# Reading an antibody interface with a HicB-like antitoxin

The target is a HicB-like antitoxin domain-containing protein from Lactobacillales, and the binder is an antibody Fv.

Target sequence: MLFYLAVFTQGERYITVTFPDIPSAITQGKTQEEALEMAQEVLGFALEDYEKYPKASDIVELQKQHPESTIAVIGIDMAAYNRRYHSKKAPNPFD

Starting design: VH: EVQLVESGGGLVQPGGSLRLSCAASGYISPLDSMNWVRQAPGKGLEWVGDIRGNGRSTNYNQNFKDRFTISRDKSKNTAYLQMNSLRAEDTAVYYCARMPNFLLKPRGIDYWGQGTLVTVSS VL: DIQMTQSPSSLSASVGDRVTITCRASESLSDNGFNYLNWFQQKPGKAPKLLIYSASNLESGVPSRFSGSGSGTDFTLTISSLQPEDFATYYCHQYIEPPWAFGQGTKVEIK

Predicted structure:
Amino acid sequence: MLFYLAVFTQGERYITVTFPDIPSAITQGKTQEEALEMAQEVLGFALEDYEKYPKASDIVELQKQHPESTIAVIGIDMAAYNRRYHSKKAPNPFD
Amino acid sequence: EVQLVESGGGLVQPGGSLRLSCAASGYISPLDSMNWVRQAPGKGLEWVGDIRGNGRSTNYNQNFKDRFTISRDKSKNTAYLQMNSLRAEDTAVYYCARMPNFLLKPRGIDYWGQGTLVTVSS
Amino acid sequence: DIQMTQSPSSLSASVGDRVTITCRASESLSDNGFNYLNWFQQKPGKAPKLLIYSASNLESGVPSRFSGSGSGTDFTLTISSLQPEDFATYYCHQYIEPPWAFGQGTKVEIK
């Protein structure tokens, strides 16, 4: 189980989600619930590219850098993620 | 490499029904969406609707909502457009198109199929 | 719904010309520093092809003579030196809010 900090920034139409420790992981949602769901999905997708996972930042220091944003801890189980998308019994890609 | 192939087009009488298929090959994220876009002869592009790969979200252009239904088949990597109560103005090339889950920057539609022609004529 | 208006509707140009196409949206296509605007190229009998995403980002494999700029409601596609293969119809497309909308198209013809 890996944990990374995500920065949630409310825009006019979307909540934008960024991961300071994983620059390629950027997504969005129209609601808080959708943004959280998308955050977990993009985290798994981005981490597939890493041989060695990045170190996670400290939440107190990160909050100081983003005073107008909400910071949340996003967890991902990469084994479960890989089983869902890369199992030997390949799932329908539309699931 | 993602490839999209539409099928199911043809000639149909007004008031009839037709089901289009979009078969995808290659990797598609469950949060990517598959879109149907049509183009009447000599006209521009008109969005019909979409379905997310995980099946959790389906959106429609209000002009078609009562007559057109978008669905997917879990077993075949395929999205469908069911068209009912067809009219002459529904004559168009129908494309399927992918809108991916974005990384770095939002990409919008990036891959298109070659389209399938639907002709609604007496 | 967001209305998309392209200008001009058509133009005639010679090989080597600089071509500029504009796209105006009825509402801002910008949010959190991102621009939700694509440009597509479509040749007769073919599917559209992505040229530019996020207003200014060149799609892989697209020649560098294509560029995009703009933000908010006003966007521009530029072809710096028109080539024979660039005679086509060009569409802008917004993807900030459904229904996803396209401009009416700009047909670029050889003079």

All structures here are computed, and each change in binding reflects a model's assessment of the predicted interface, not a measurement. H: and L: mark the antibody's heavy and light chains, and unprefixed residues belong to the target. Numbering is sequential along each chain.

In the starting design, CDR-L1 and CDR-L3 gather around the target's Gly11–Tyr14 loop. CDR-H3 lies against the Ile26–Gln28 strand and reaches the helical residues Met38 and Phase-adjacent surface around Phe45. CDR-H1 packs on the same helix and on Tyr85, while CDR-H2 forms salt bridges with Glu34 and Glu37. Each step mutates the running best and is compared with it.

## The Gly11–Tyr14 loop

Problem 1. L:Asp31 packs on Gly11 and Arg13 and hydrogen-bonds to the backbone of Glu12, Arg13 and Tyr14. L:Ile96 packs on Arg13, with its backbone bonded to Tyr14. What does L:Asp31→Glu + L:Ile96→Met do?

Solution. The pair underperforms in silico, and the model cannot place the antibody reliably. Glutamate may be too long for aspartate's backbone bonds, but either mutation could be responsible.

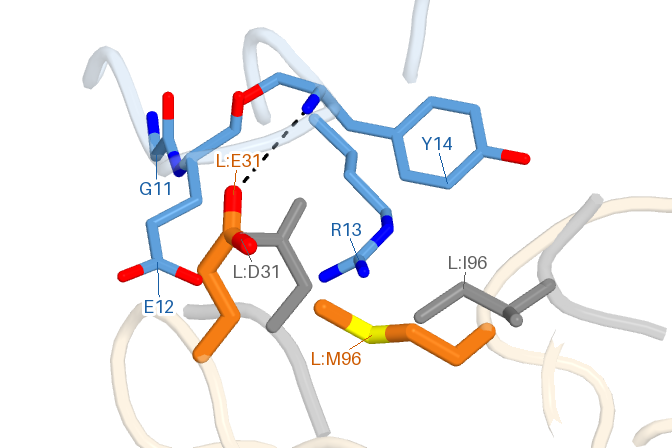
L:Asp31→Glu + L:Ile96→Met beside Gly11–Tyr14, with old side chains gray, new ones orange and target residues blue. In every panel, a dashed line is a polar contact in that particular model; the text follows the consensus of the predictions, so the two can differ.

Problem 2. H:Lys105, in CDR-H3, has no stable target contact, while L:Ile96 sits against Arg13 and Tyr14. How does H:Lys105→Pro + L:Ile96→Val fare?

Solution. It comes out ahead in the prediction and becomes the running best. Valine keeps isoleucine's contacts, and proline stays off the target. The pose shifts: H:Phe102 and H:Leu104 gain backbone hydrogen bonds to Thr27 and Ile26, while H:Lys74 releases Asn92. Proline may stiffen CDR-H3 in a shape suited to the strand, though neither mutation is tested alone.

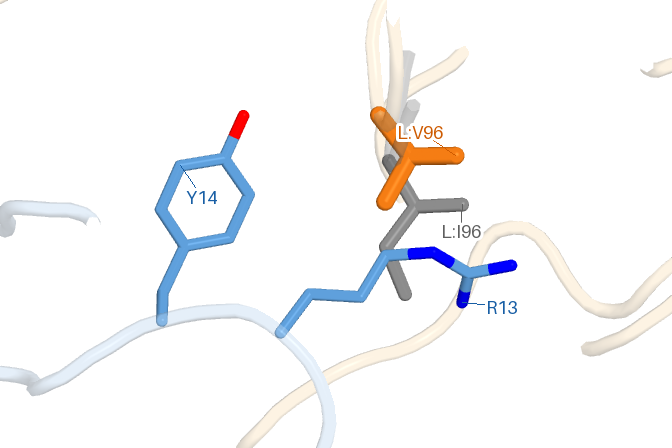
L:Ile96→Val beside Arg13 and Tyr14.

## Polar contacts on helix and loop

Problem 3. H:Arg52, in CDR-H2, forms a salt bridge with Glu34. What follows from H:Arg52→Ser?

Solution. The variant is predicted to bind more weakly. Serine makes no lasting contact, probably because it has neither the reach nor the positive charge to pair with this helical glutamate.

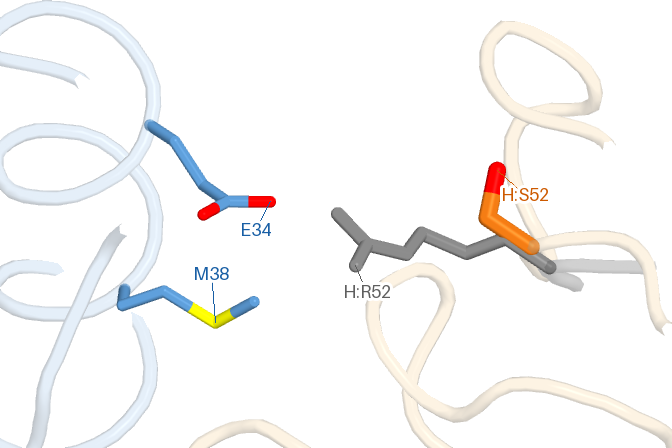
H:Arg52→Ser near Glu34 and Met38.

Problem 4. L:Asn32, in CDR-L1, hydrogen-bonds to Thr16 and to the backbone of Thr9 and Tyr14. How does L:Asn32→Ile compare?

Solution. It is computed to be unfavorable. Isoleucine packs on Thr9 and Gly11, but its side chain cannot hydrogen-bond. The site seems to reward a compact amide more than hydrophobic contact.

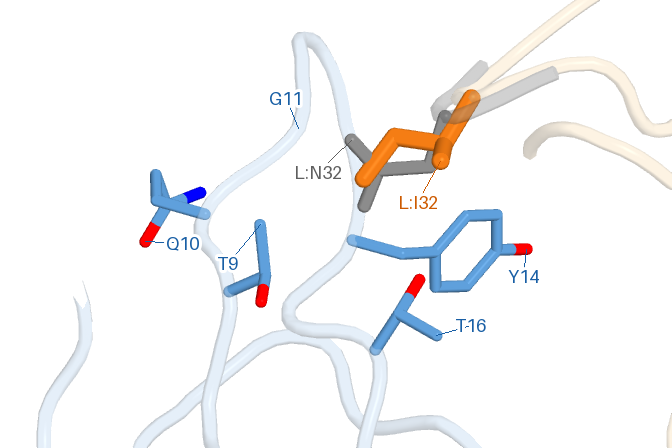
L:Asn32→Ile among Thr9, Gly11, Tyr14 and Thr16.

Problem 5. L:Asp31 bonds to the Glu12–Tyr14 backbone, whereas L:Leu58, in CDR-L2, has no regular partner. What happens with L:Asp31→His + L:Leu58→Trp?

Solution. This pair comes out behind in the prediction. Histidine bonds to Glu12 and packs on Arg13 without reproducing the backbone network, and tryptophan finds no partner. The pose shifts, costing H:Tyr27 its contacts with Tyr81 and Tyr85. The lost network is a plausible cause, although tryptophan may contribute.

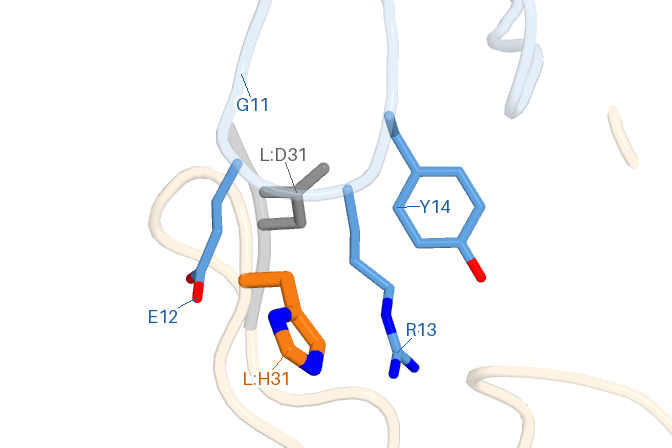
L:Asp31→His beside Gly11–Tyr14.

## The target's C-terminal region

Problem 6. H:Tyr27, in CDR-H1, packs on Phe45, Tyr85 and Lys88 and hydrogen-bonds to Tyr81. What is the effect of H:Tyr27→Ile?

Solution. Predicted binding is about the same, and the running best stays. Isoleucine retains only the Lys88 contact, which suggests that the tyrosine contributes less than its contacts imply.

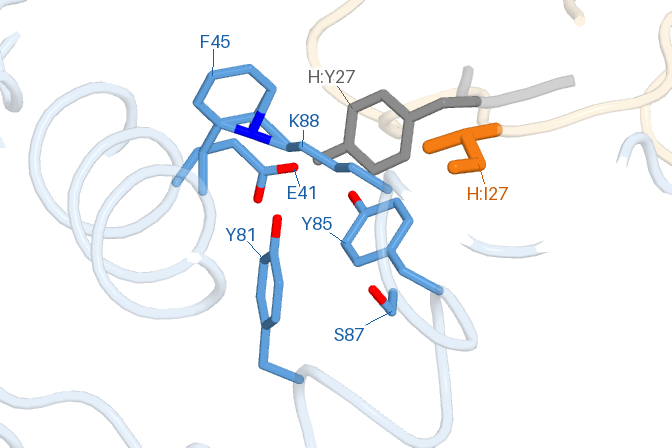
H:Tyr27→Ile near Phe45, Tyr81, Tyr85 and Lys88.

Problem 7. L:Ser60, in CDR-L2, only grazes Pro93. Where does L:Ser60→Leu lead?

Solution. The design holds level in silico, so the mutation is not kept. Leucine makes no stable contact, and L:Val96 gains a backbone bond to Lys30. This position is probably too peripheral to matter much.

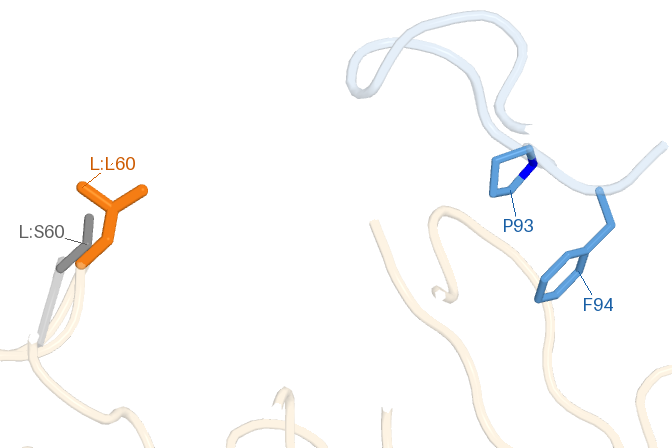
L:Ser60→Leu near Pro93 and Phe94.

## The CDR3 loops

Problem 8. H:Leu104 pairs backbone to backbone with Ile26 and packs along Ile26, Thr27 and Gln28. How does H:Leu104→Gln fare?

Solution. It is predicted to bind far more weakly, and no dependable pose emerges. Glutamine could in principle make the same backbone bond, so leucine's nonpolar shape probably helps seat the loop on the strand.

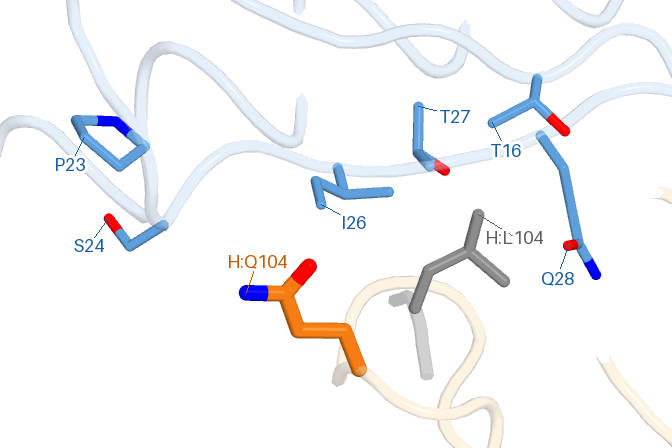
H:Leu104→Gln beside Thr16, Ser24 and Ile26–Gln28.

Problem 9. L:Tyr95, in CDR-L3, lightly brushes Tyr14. What does L:Tyr95→Arg do?

Solution. It outperforms the running best in silico and replaces it. Arginine also just brushes Tyr14, and L:Asp31 stops packing on Glu12. The contacts do not explain the gain.

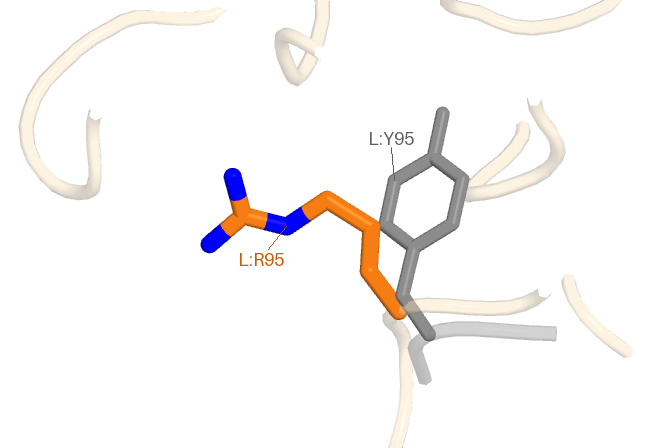
L:Tyr95→Arg, with no target residue close enough to be drawn.

Problem 10. H:Leu104 lies along Ile26–Gln28, and L:Tyr36, in CDR-L1, packs on Tyr14. What comes of H:Leu104→Tyr + L:Tyr36→Leu?

Solution. The pair is computed to be strongly unfavorable, leaving the pose uncertain. Tyrosine may be too bulky for leucine's place on the strand, but losing the ring at L:36 could also matter.

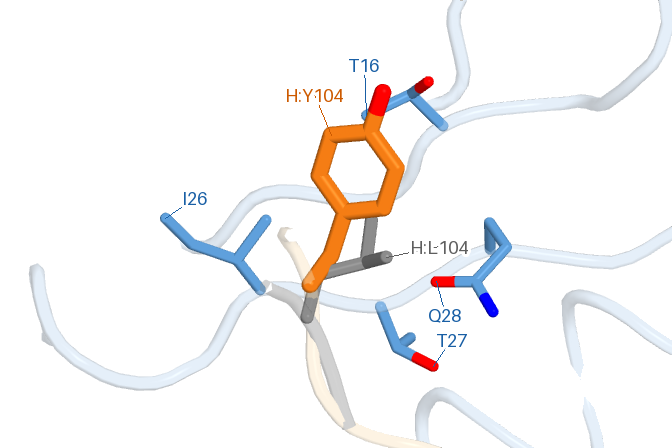
H:Leu104→Tyr beside Thr16 and Ile26–Gln28.

## The CDR1 loops

Problem 11. L:Asp31 packs into the Gly11–Tyr14 loop and bonds to its backbone. Leucine has a similar shape, so how does L:Asp31→Leu compare?

Solution. It comes out far behind in the prediction, with no trustworthy pose. This single mutation isolates the position. A short carboxylate can accept hydrogen bonds from backbone NH groups, and leucine would likely leave those groups unsatisfied.

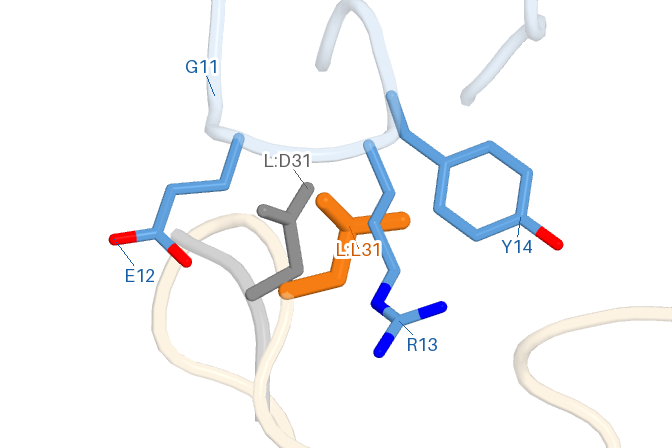
L:Asp31→Leu beside Gly11–Tyr14, with the variant laid onto the earlier design's pose.

Problem 12. H:Tyr27 touches Phe45, Tyr81, Tyr85 and Lys88, while L:Asn32 bonds to Thr16 and the Thr9 backbone. What happens with H:Tyr27→Phe + L:Asn32→Lys?

Solution. The variant underperforms in silico. Phenylalanine packs on Tyr85 and Pro91, and lysine only rests against Gly11. Since H:27 tolerates isoleucine and L:32 does not, losing asparagine's hydrogen bonds is the likelier cause, though this remains unproven.

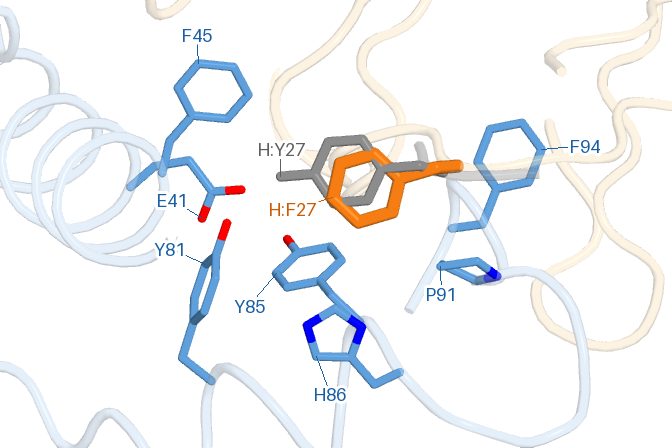
H:Tyr27→Phe near Phe45, Tyr81, Tyr85 and Pro91.

Problem 13. L:Phe34 makes only glancing contact with Thr16 and Ile26. What is the effect of L:Phe34→Leu?

Solution. Binding is predicted to be much weaker. Leucine has no stable target contact, and H:Asn101 loses its backbone bond to Gln28, although L:Tyr36 gains a bond there. These changes hardly account for so large a drop. The ring may brace the neighboring loops.

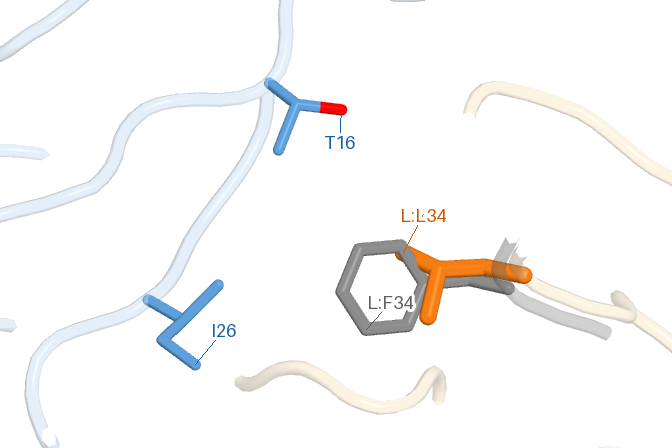
L:Phe34→Leu near Thr16 and Ile26.

Problem 14. H:Asp32, in CDR-H1, has no consistent contact with the target. How does H:Asp32→Tyr fare?

Solution. It is computed to be favorable and becomes the running best. Tyrosine just reaches Phe45, H:Leu31 moves from Met38 onto Val42 and Phe45, and H:Pro30 gains packing on Glu41, which H:Ser29 and H:Phe102 release. The benefit may come from this repacking, or from removing a negative charge near an acidic helix.

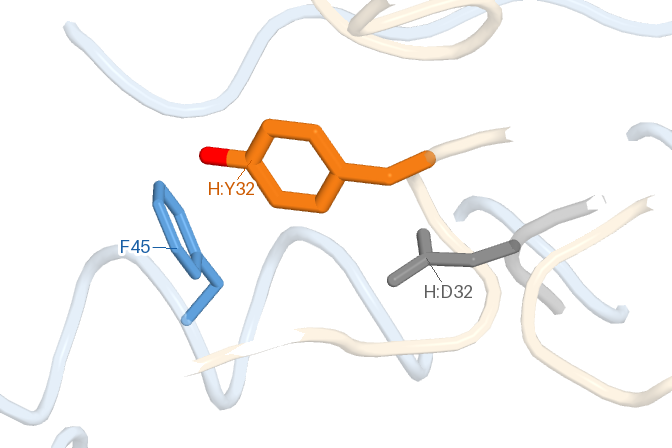
H:Asp32→Tyr near Phe45.

Problem 15. H:Tyr27 packs on Phe45 and Tyr85 and bonds to Tyr81, while L:Asp31 holds the Glu12–Tyr14 backbone. What does H:Tyr27→Asn + L:Asp31→Thr do?

Solution. The pair comes out behind in the prediction. Asparagine keeps only Tyr85, and threonine only packs on Arg13. Nearby, L:Ser28 and L:Asn32 lose bonds to Arg13 and Thr9, while CDR-H2 gains contacts with Glu37. Loss of the aspartate's network fits the other L:31 variants, but the two mutations are not separated.

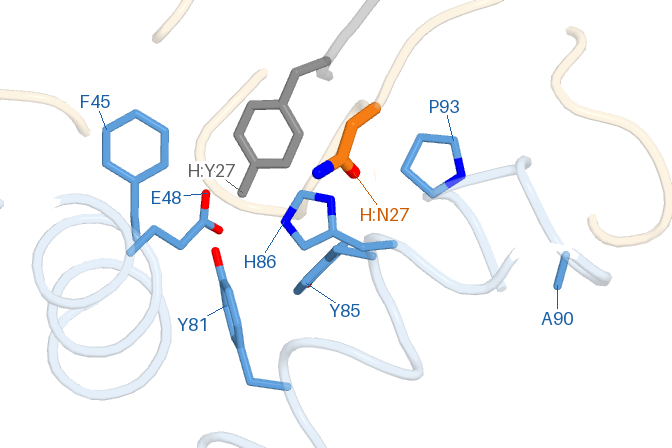
H:Tyr27→Asn near Phe45, Tyr81 and Tyr85.

## What the target wants

The best design overall comes from step 14 and carries H:Asp32→Tyr + H:Lys105→Pro + L:Tyr95→Arg + L:Ile96→Val. It is predicted to bind far more tightly than the start, with a confidently modelled interface.

Final design: VH: EVQLVESGGGLVQPGGSLRLSCAASGYISPLYSMNWVRQAPGKGLEWVGDIRGNGRSTNYNQNFKDRFTISRDKSKNTAYLQMNSLRAEDTAVYYCARMPNFLLPPRGIDYWGQGTLVTVSS VL: DIQMTQSPSSLSASVGDRVTITCRASESLSDNGFNYLNWFQQKPGKAPKLLIYSASNLESGVPSRFSGSGSGTDFTLTISSLQPEDFATYYCHQRVEPPWAFGQGTKVEIK

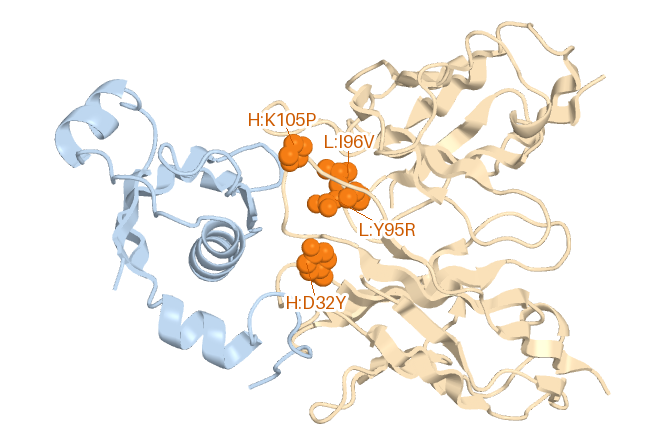
The whole final complex, with the target pale blue, the binder pale orange and side chains that differ from the start as orange spheres.

At the Gly11–Tyr14 loop and its flanking strands, the predictions favor short polar side chains: aspartate at L:31 for the backbone and asparagine at L:32 for Thr9 and Thr16. Along Ile26–Gln28, they favor leucine at H:104 within a backbone-bonded CDR-H3, and the ring of L:Phe34 close by. The helix is best served by a long, positive side chain at H:52 opposite Glu34, and apparently by nonpolar packing around Val42 and Phe45, with tyrosine preferred to aspartate at H:32.

Arginine at L:95 is favored for unclear reasons, and H:Pro105 and L:Val96 are supported only as a pair. H:27 and L:60 each tolerate a substitution without gain. The predictions argue against trading CDR-L1's hydrogen bonds for hydrophobic bulk, putting a polar side chain at H:104, removing the Glu34 salt bridge, or assuming that a lightly contacting ring is expendable.